# Editing a nanobody against a Ferrimonas STAS domain-containing protein

The target was a STAS domain-containing protein from Ferrimonas, possibly a single domain of it.

Target sequence: MSLQVSLQGSSLKLVGQLTVAEVEQHWPVPEHWFGGKAQQLDLALVDNVDSAGLAWLLELESRQQAAQGEFEWLHCSPKLTQLMTLYDLSLKQQRLVAKTTS

Starting nanobody, numbered sequentially rather than by an antibody scheme: EVQLVESGGGLVQPGGSLRLSCAASGRSLSAFTMAWFRQAPGQEREFVAGILGRSGRTLYADSVRGRFTNSRDNSKNTLYLQMNSLRAEDTAVYYCAAAVLIIYVNDEYIFYLQYWGQGTLVTVSS

Here is the predicted structure of the unmutated complex.
């Protein structure tokens, strides 16, 4: 029910709910999540998300990029994907899919 | 303000080569994932090649893998696309773009792109 965050290897794993009440308990975000081994945000065990949760995730991404990295976001839920569509429209970003064999 | 400017397009015969450049200004983009997309008349914009952020790992669409090479010179804040063995179906306007977010799901990348160049025309014709 609460939000738990752990750094395992290169993955910052999130478990629980990304809603206003839970993300407030994780503010400010710890500095050690950024700039080191972390390369992924693993969202497979996130049960729910609201717009405050998305804003919090975007803050994590901003902090990682300030530390000269980026996150790959893994296992986004359908609800998170819908919220990100509103983010696209708000910031006039374009969403494009790359089918690739890397 | 971030600006992306492509150059190097032109007319080339099948089997020929071109090198495209994308110069970024206003801000260093060495931490951003950069990508090339192309659009032929009457068709949707499609992914060509990408370089992931700090890691520099390169990605290619199946249609160009082995023929195109994507690279980045961080000291010049410039992205390059070396295109070899060009074919008629490579004819398109080529766009450089910078992603602000990348998502990897089911062996696909989803790019959230905020900064785009104006495009440079590549015509492959005999």
């Amino acid at each position: 029910m609460s939000l738990q965050v752990s750094l395992q290897g290169s993955s910052l794993k999130l478990v629980g709910q990304l809603t206003v009440a839970e993300v407030e308990q994780h503010w400010p975000v710890p500095e050690h999540w950024f700039g080191g081994k972390a390369q992924q945000l693993d969202l497979a065990l996130v049960d729910n998300v609201d717009s405050a949760g998305l804003a919090w995730l975007l803050e994590l991404e901003s902090r990682q990029q300030a530390a000269q990295g980026e996150f790959e976001w893994l296992h986004c839920s359908p609800k998170l994907t819908q919220l990100m569509t509103l983010y696209d429209l708000s910031l006039k970003q374009q969403r494009l899919v790359a089918k690739t064999t890397s | 303000e971030v600006q992306l400017v492509e150059s190097g397009g032109g007319l080339v015969q099948p089997g020929g080569s071109l090198r495209l450049s994308c110069a970024a200004s206003g801000r260093s983009l060495s931490a951003f994932t950069m990508a090339w997309f192309r659009q032929a008349p009457g068709q949707e914009r499609e992914f060509v090649a990408g370089i992931l952020g700090r890691s520099g790992r390169t990605l290619y669409a199946d249609s160009v893998r082995g023929r195109f090479t994507n690279s980045r010179d961080n000291s010049k804040n410039t992205l390059y696309l070396q295109m070899n063995s060009l074919r008629a179906e490579d004819t398109a306007v080529y766009y450089c773009a910078a992603a602000v977010l990348i998502i990897y799901v089911n062996d696909e990348y989803i790019f959230y792109l905020q900064y785009w160049g104006q495009g440079t025309l590549v015509t492959v014709s005999s």

All structures and binding effects here are model predictions, and experiments might show otherwise.

## 1. A31→S/D107→G

The binder's A31, in CDR1, rested against target Q68, while D107, in CDR3, only grazed target T100. Against the starting design, the first current lead, this pair was predicted to fall far short.

The variant could not be placed reliably on the target, so its contacts were unknown. Serine adds polarity and glycine adds backbone freedom, but this variant could not separate their effects.

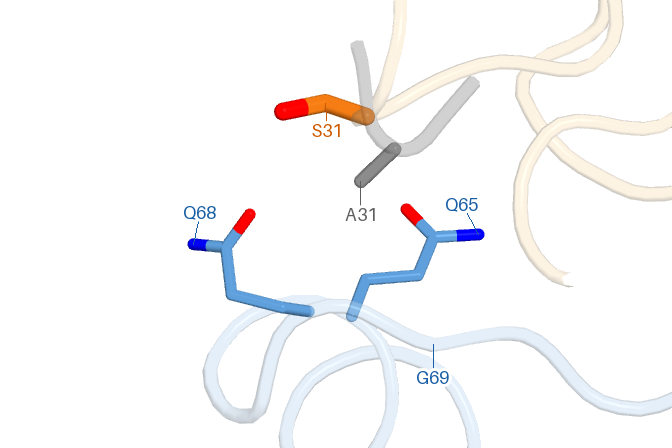
A31→S laid onto the lead's pose near target Q65, Q68 and G69, with the old side chain gray, the new one orange and target residues blue. Each close-up shows one of several predicted models, with close polar atoms joined by dashes; a bond that most other predictions lack is treated as absent in the text.

## 2. G53→A/L113→F

The binder's G53, in CDR2, made a backbone hydrogen bond to target E70. Its L113, in CDR3, paired backbones with target Q94 and leaned on target L96. Engineered into the current lead, these edits greatly loosened predicted binding.

No dependable binding arrangement emerged. Both edits added bulk beside a backbone hydrogen bond, so either might have disturbed the fit in this design.

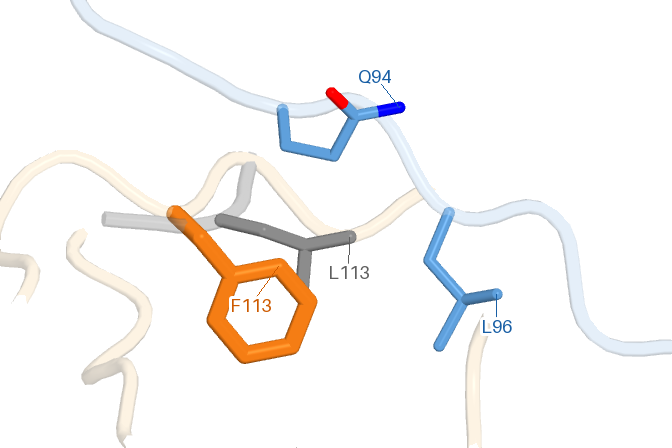
L113→F with target Q94 and L96.

## 3. Y112→D/L113→F

The binder's Y112, in CDR3, lay against target M84, D88 and R95 and hydrogen-bonded to R95. Next door, L113 met target Q94 and L96. If both edits were made, binding was expected to be much poorer.

The variant's position on the target was uncertain. Aspartate gives up the aromatic surface and could bring a negative charge near target D88, a plausible cost, though L113→F may have contributed.

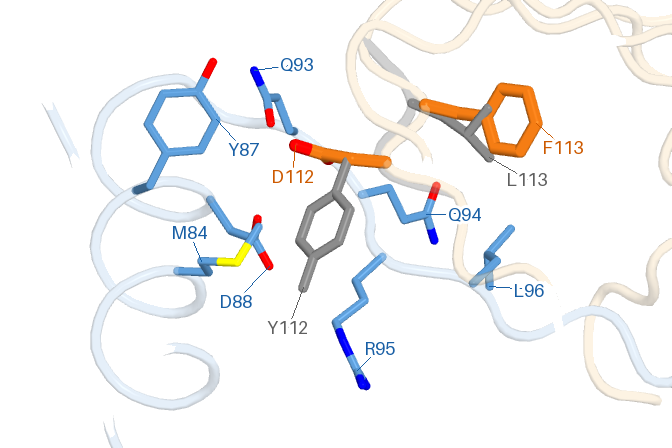
Y112→D/L113→F laid onto the lead's pose among target M84, Y87, D88 and Q93 to L96.

## 4. D107→G

This edit stood alone, at the CDR3 aspartate that brushed target T100. With it included, the binder was expected to trail the current lead badly.

Again there was no trustworthy pose. D107→G was therefore enough to account for variant 1, leaving A31→S unjudged. So faint a contact does not explain the loss; glycine may have made the long loop too flexible to hold its shape.

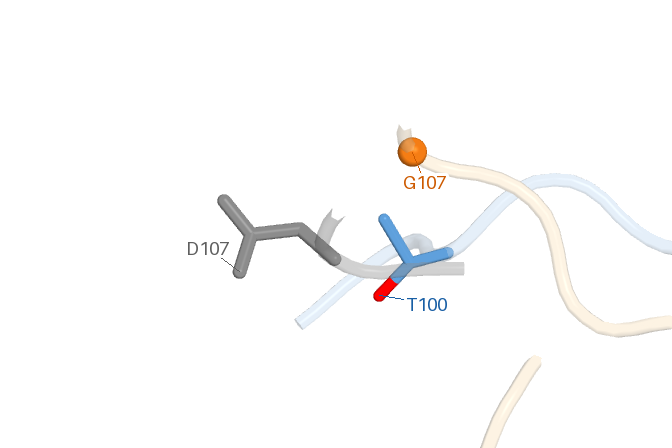
D107→G beside target T100.

## 5. E108→K/Y112→F

In the binder's CDR3, E108 sat against target V97 and K99, and Y112 contacted target M84, D88 and R95. This variant was predicted to bind less strongly than the current lead.

Its contacts could not be established. Lysine might be repelled by target K99, and phenylalanine lacks the hydroxyl that may have supplied the hydrogen bond to R95. Neither explanation was tested separately.

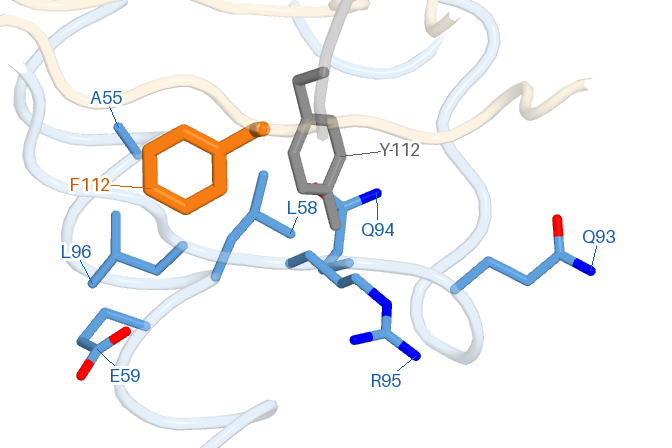
Y112→F with target A55, L58, E59 and Q93 to L96.

## 6. G53→A

Here the only edit added a methyl group to the CDR2 glycine whose backbone bonded to target E70. Its predicted standing was far below the current lead.

No convincing complex was found. This edit alone could account for variant 2. Glycine permits backbone angles that alanine disfavors, and the loop, with the neighbors it had at this stage, may have needed that freedom.

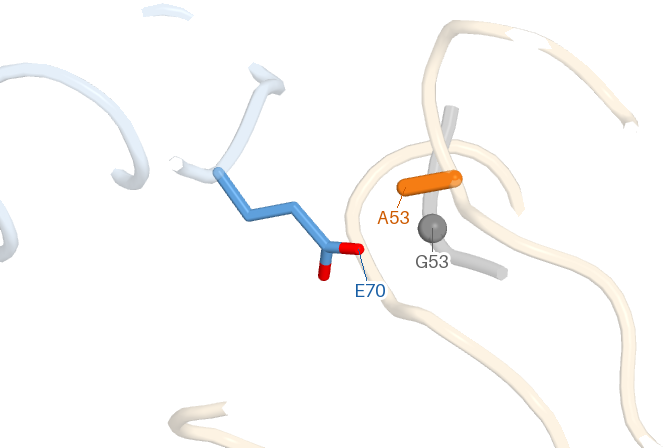
G53→A beside target E70.

## 7. I103→V/Y112→G

The binder's I103, in CDR3, nestled against target W73, C76 and M84, and Y112 also reached M84, along with D88 and R95. Built into the current lead, the two edits sharply weakened modelled binding.

The variant had no well-defined placement. Both edits removed nonpolar surface near target M84, one a single carbon and the other a whole side chain, so lost packing was a reasonable guess.

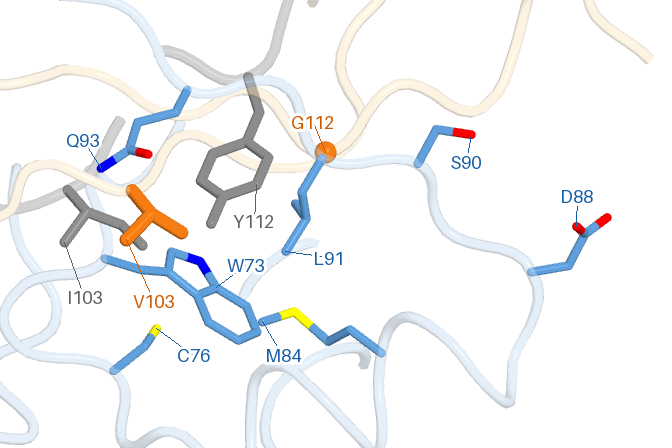
I103→V/Y112→G with target W73, C76, M84, D88, S90, L91 and Q93.

## 8. G53→A/T58→I

Both positions lay in the binder's CDR2, where G53 bonded to target E70 and T58 had no lasting contact with the target. With these edits made, binding was predicted to be poorer.

The pose remained unresolved. The predicted drop was milder than for G53→A alone, but no contact showed whether or how isoleucine softened it.

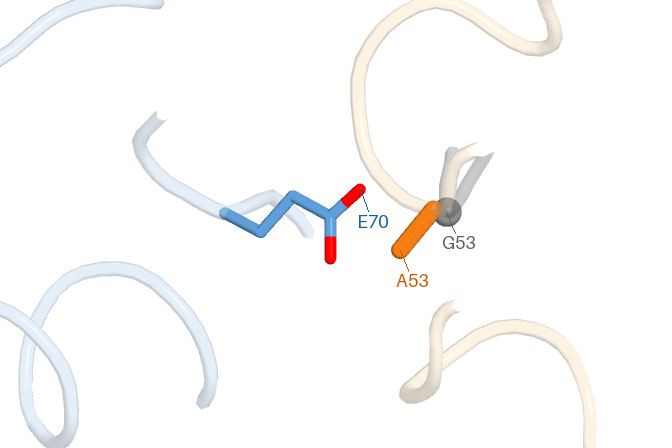
G53→A laid onto the lead's pose beside target E70.

## 9. L101→R/I102→V

In the binder's CDR3, L101 lay against target E61, W73 and M84. I102 touched target E70 and E72 and paired backbones with W73. Carrying both edits, the binder was expected to outbind the current lead, and it became the new one.

R101 kept the leucine's contacts and added salt bridges to target E61 and D88. Arginine suits such a site because its long stem can lie along nonpolar groups while its charged tip reaches acidic ones. V102 kept the backbone pairing but lost its side-chain contacts.

Elsewhere, the binder's T33 gained a backbone hydrogen bond to target E70, Y109 lost its hydrogen bond to target E72, and Y112 left target M84. The salt bridges were the likeliest source of the gain, although neither edit was tried alone.

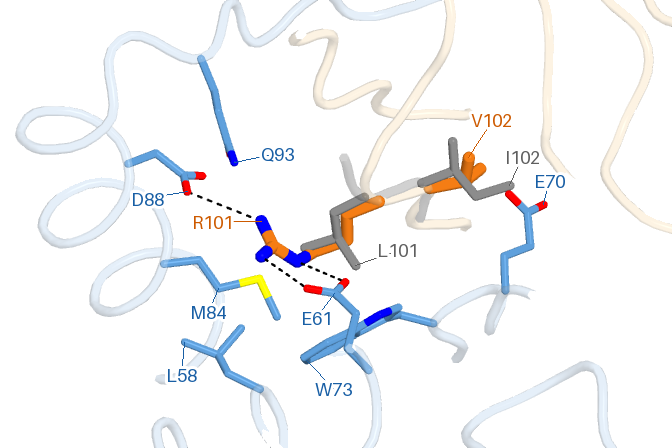
L101→R/I102→V with target L58, E61, E70, W73, M84, D88 and Q93.

## 10. G53→K/Y112→F

The binder's G53 still bonded through its backbone to target E70, and Y112 touched target D88 and R95, hydrogen-bonding to the latter. This variant was predicted to bind far less strongly than the current lead.

It could not be positioned with confidence. A lysine near E70 looks attractive by charge, but its bulk may not have suited this loop. The loss of the tyrosine hydroxyl was another possible cause.

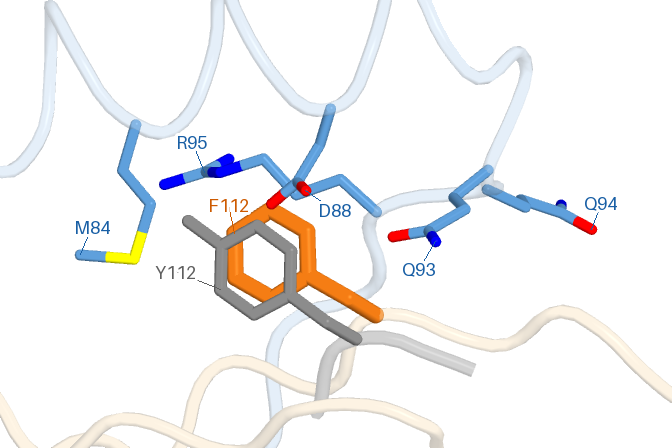
Y112→F with target M84, D88, Q93, Q94 and R95.

## 11. R54→S

In the current lead, the binder's R54, in CDR2, hydrogen-bonded to the backbone of target G36 and Q68. The serine variant was predicted to outperform that design, and the edit was carried forward.

S54 touched target Q39 and made backbone hydrogen bonds to Q39 and E70. The short side chain may have let CDR2 settle closer to these target loops, without the cost of immobilizing a long, flexible arginine.

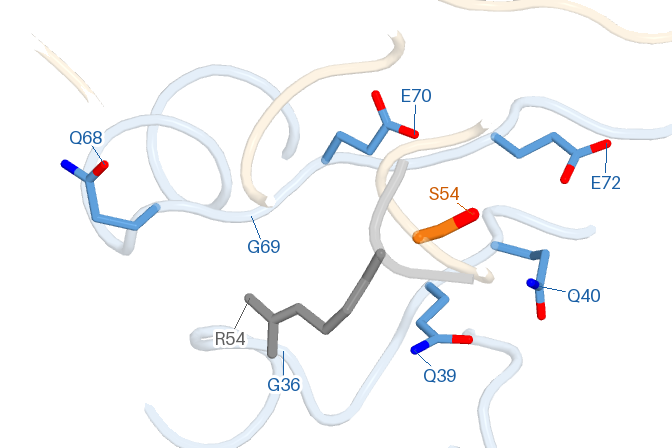
R54→S with target G36, Q39, Q40, Q68, G69, E70 and E72.

## 12. A31→L/F111→G

The binder's A31 touched target Q68, while F111, in CDR3, paired backbones with target L96 and covered target A98. Introduced into the current lead, these edits loosened predicted binding severely.

No reliable complex resulted. Glycine removes the ring and tends to destabilize strand pairing, while leucine may have crowded CDR1. Either could have been responsible.

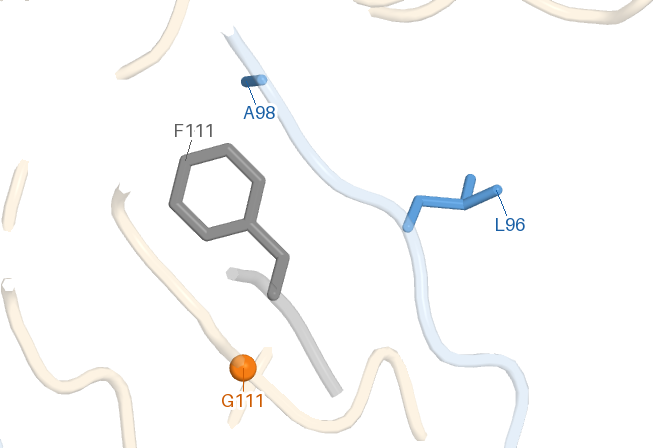
F111→G laid onto the lead's pose beside target L96 and A98.

## 13. F32→T

The binder's F32, in CDR1, made only glancing contact with target E70. With threonine there, binding was expected to be better, and this variant became the current lead.

T32 touched E70 just as lightly, and the binder's E108 lost contact with target V97. The contacts did not explain the gain, which might have come from a change in the shape of CDR1.

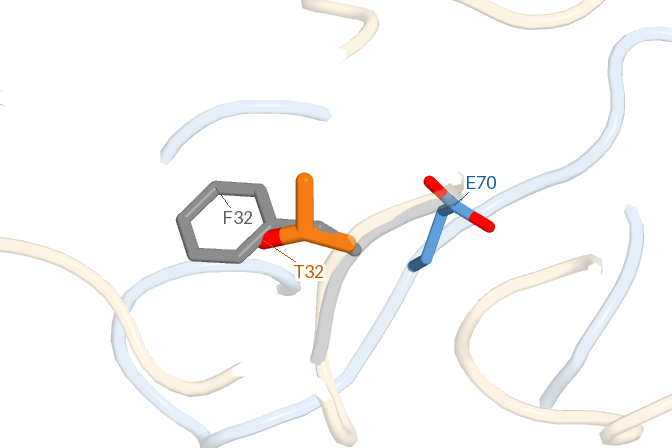
F32→T beside target E70.

## 14. G53→A/Y112→D

The binder's G53 retained its backbone bond to target E70, and Y112 now leaned only on target R95. With both edits included, the binder was expected to underperform the current lead.

This time the contacts could be read. A53 lost the hydrogen bond and merely skimmed target A38 and E70. D112 stayed against R95 and formed a salt bridge with it, but also sat close to the negative target D88. Repulsion there, or the lost bond at 53, may have outweighed the new attraction.

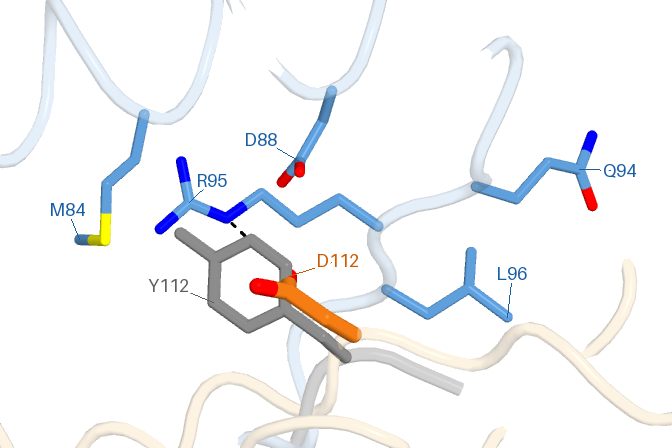
Y112→D with target M84, D88, Q94, R95 and L96.

## 15. S28→T/L113→F

The binder's S28, in CDR1, lightly touched target Q68, and L113 rested on target L96. This variant was predicted to bind about as strongly as the current lead, which stayed in place.

T28 hydrogen-bonded to Q68, including through the backbone. F113 stayed against L96 and paired backbones with target Q94, and the binder's Q114 gained a hydrogen bond to target Q93. These additions brought no clear predicted benefit, perhaps because such polar groups were already well satisfied by water.

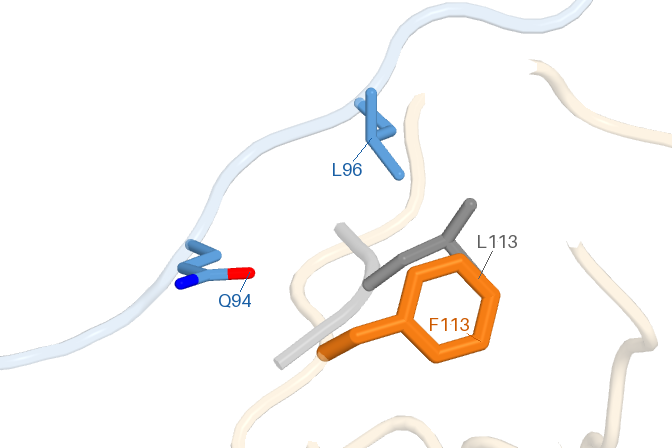
L113→F with target Q94 and L96.

## 16. G53→A/L113→F

The pair from variant 2 returned in a binder now carrying L101→R/I102→V/R54→S/F32→T. Beforehand, its G53 bonded to target E70 and its L113 touched target L96. The pair was predicted to outperform the current lead, and both edits were kept.

A53 had only a faint contact with E70, but CDR3 paired differently. F113 now bonded backbone to backbone with target L96 and lay over target A98, a role previously held by F111. The binder's Y109 paired backbones with target T100, and F111 moved against T100. The binder's R101 regained contact with target M84, while I110 left target V97.

This stretch of CDR3 had apparently slid two residues along the target strand, which preserves the direction in which side chains point. Neither edit could claim this alone. The contrast with variant 2 suggested that the intervening edits had changed what the loops could accommodate.

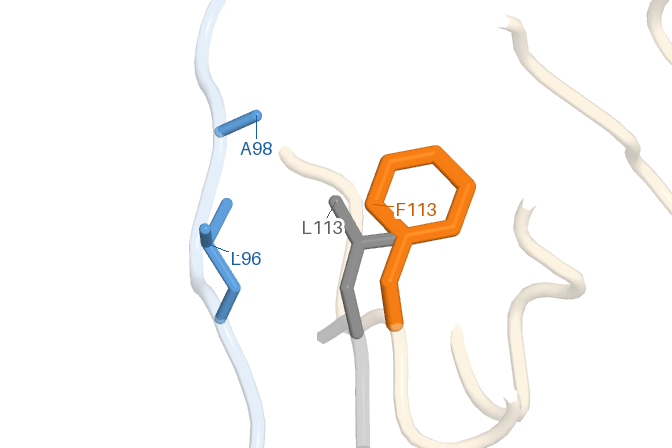
L113→F with target L96 and A98.

## 17. S28→D

The binder's S28 still just reached target Q68 from CDR1. Engineered into the current lead, aspartate loosened predicted binding, and the edit was not kept.

D28 paired backbones with Q68. The binder's R27 gained contacts with target Q68 and G69, and A31 paired backbones with target E70. In CDR3, however, Y109 lost its pairing with target T100 and V100 left target R95, although R101 also escaped that arginine's like charge. The closer approach of CDR1 may have come at the expense of CDR3.

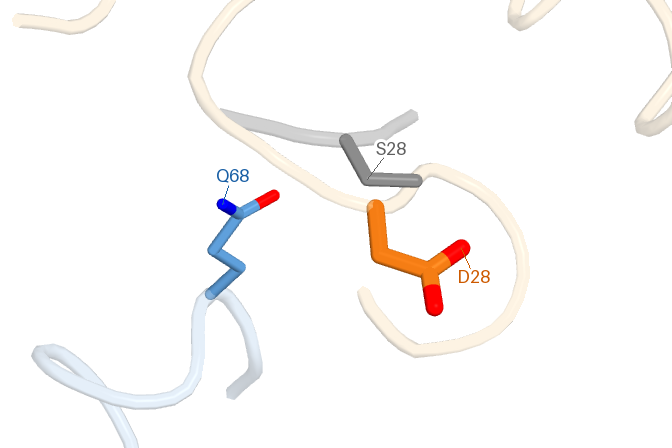
S28→D beside target Q68.

## The resulting design

The best design overall was variant 16, carrying F32→T/G53→A/R54→S/L101→R/I102→V/L113→F. It was predicted to bind far better than the start, with a confidently modelled interface.

Final sequence: EVQLVESGGGLVQPGGSLRLSCAASGRSLSATTMAWFRQAPGQEREFVAGILASSGRTLYADSVRGRFTNSRDNSKNTLYLQMNSLRAEDTAVYYCAAAVRVIYVNDEYIFYFQYWGQGTLVTVSS

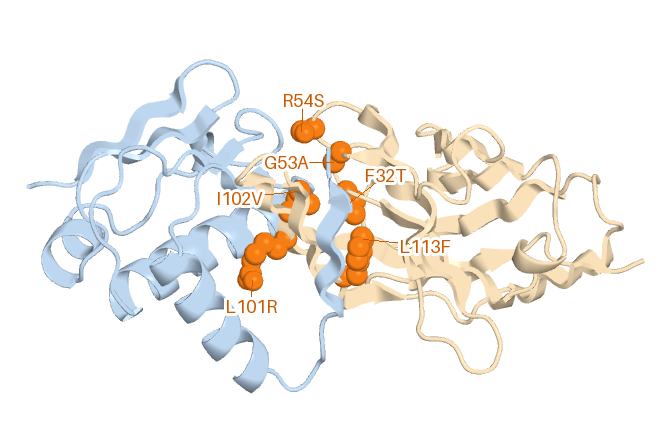
The whole final complex, with the target pale blue, the binder pale orange and side chains that differ from the start as orange spheres.

## What the predictions favor for this target

The predictions favor a long CDR3 that pairs with exposed target backbone. In the final design, the binder's V102 and Y104 paired with target W73, while D107, Y109, F111 and F113 paired with target S102, T100, A98 and L96, respectively. Aromatic side chains suited this surface, backed by the binder's framework F37 and W116 against target L96.

At binder position 101, the predictions favor arginine, lying along target W73 and M84 and reaching E61 and D88, with valine at 102 and a nonpolar isoleucine at 103. Tyrosine is the safest choice at 112, between the opposite charges of target D88 and R95: every variant replacing it fared worse, though always alongside another edit. Near target E70 and E72, the preferred binder residues were small and polar, namely T32, the hydrogen-bonding T33, and S54.

The predictions argue against glycine at binder position 107 and aspartate at 28 and, less directly, against stripping the CDR3 rings or placing lysine at 53 or 108. Alanine at 53 and phenylalanine at 113 were favored only together and only after the other edits, so they should not be assumed to transfer to another design.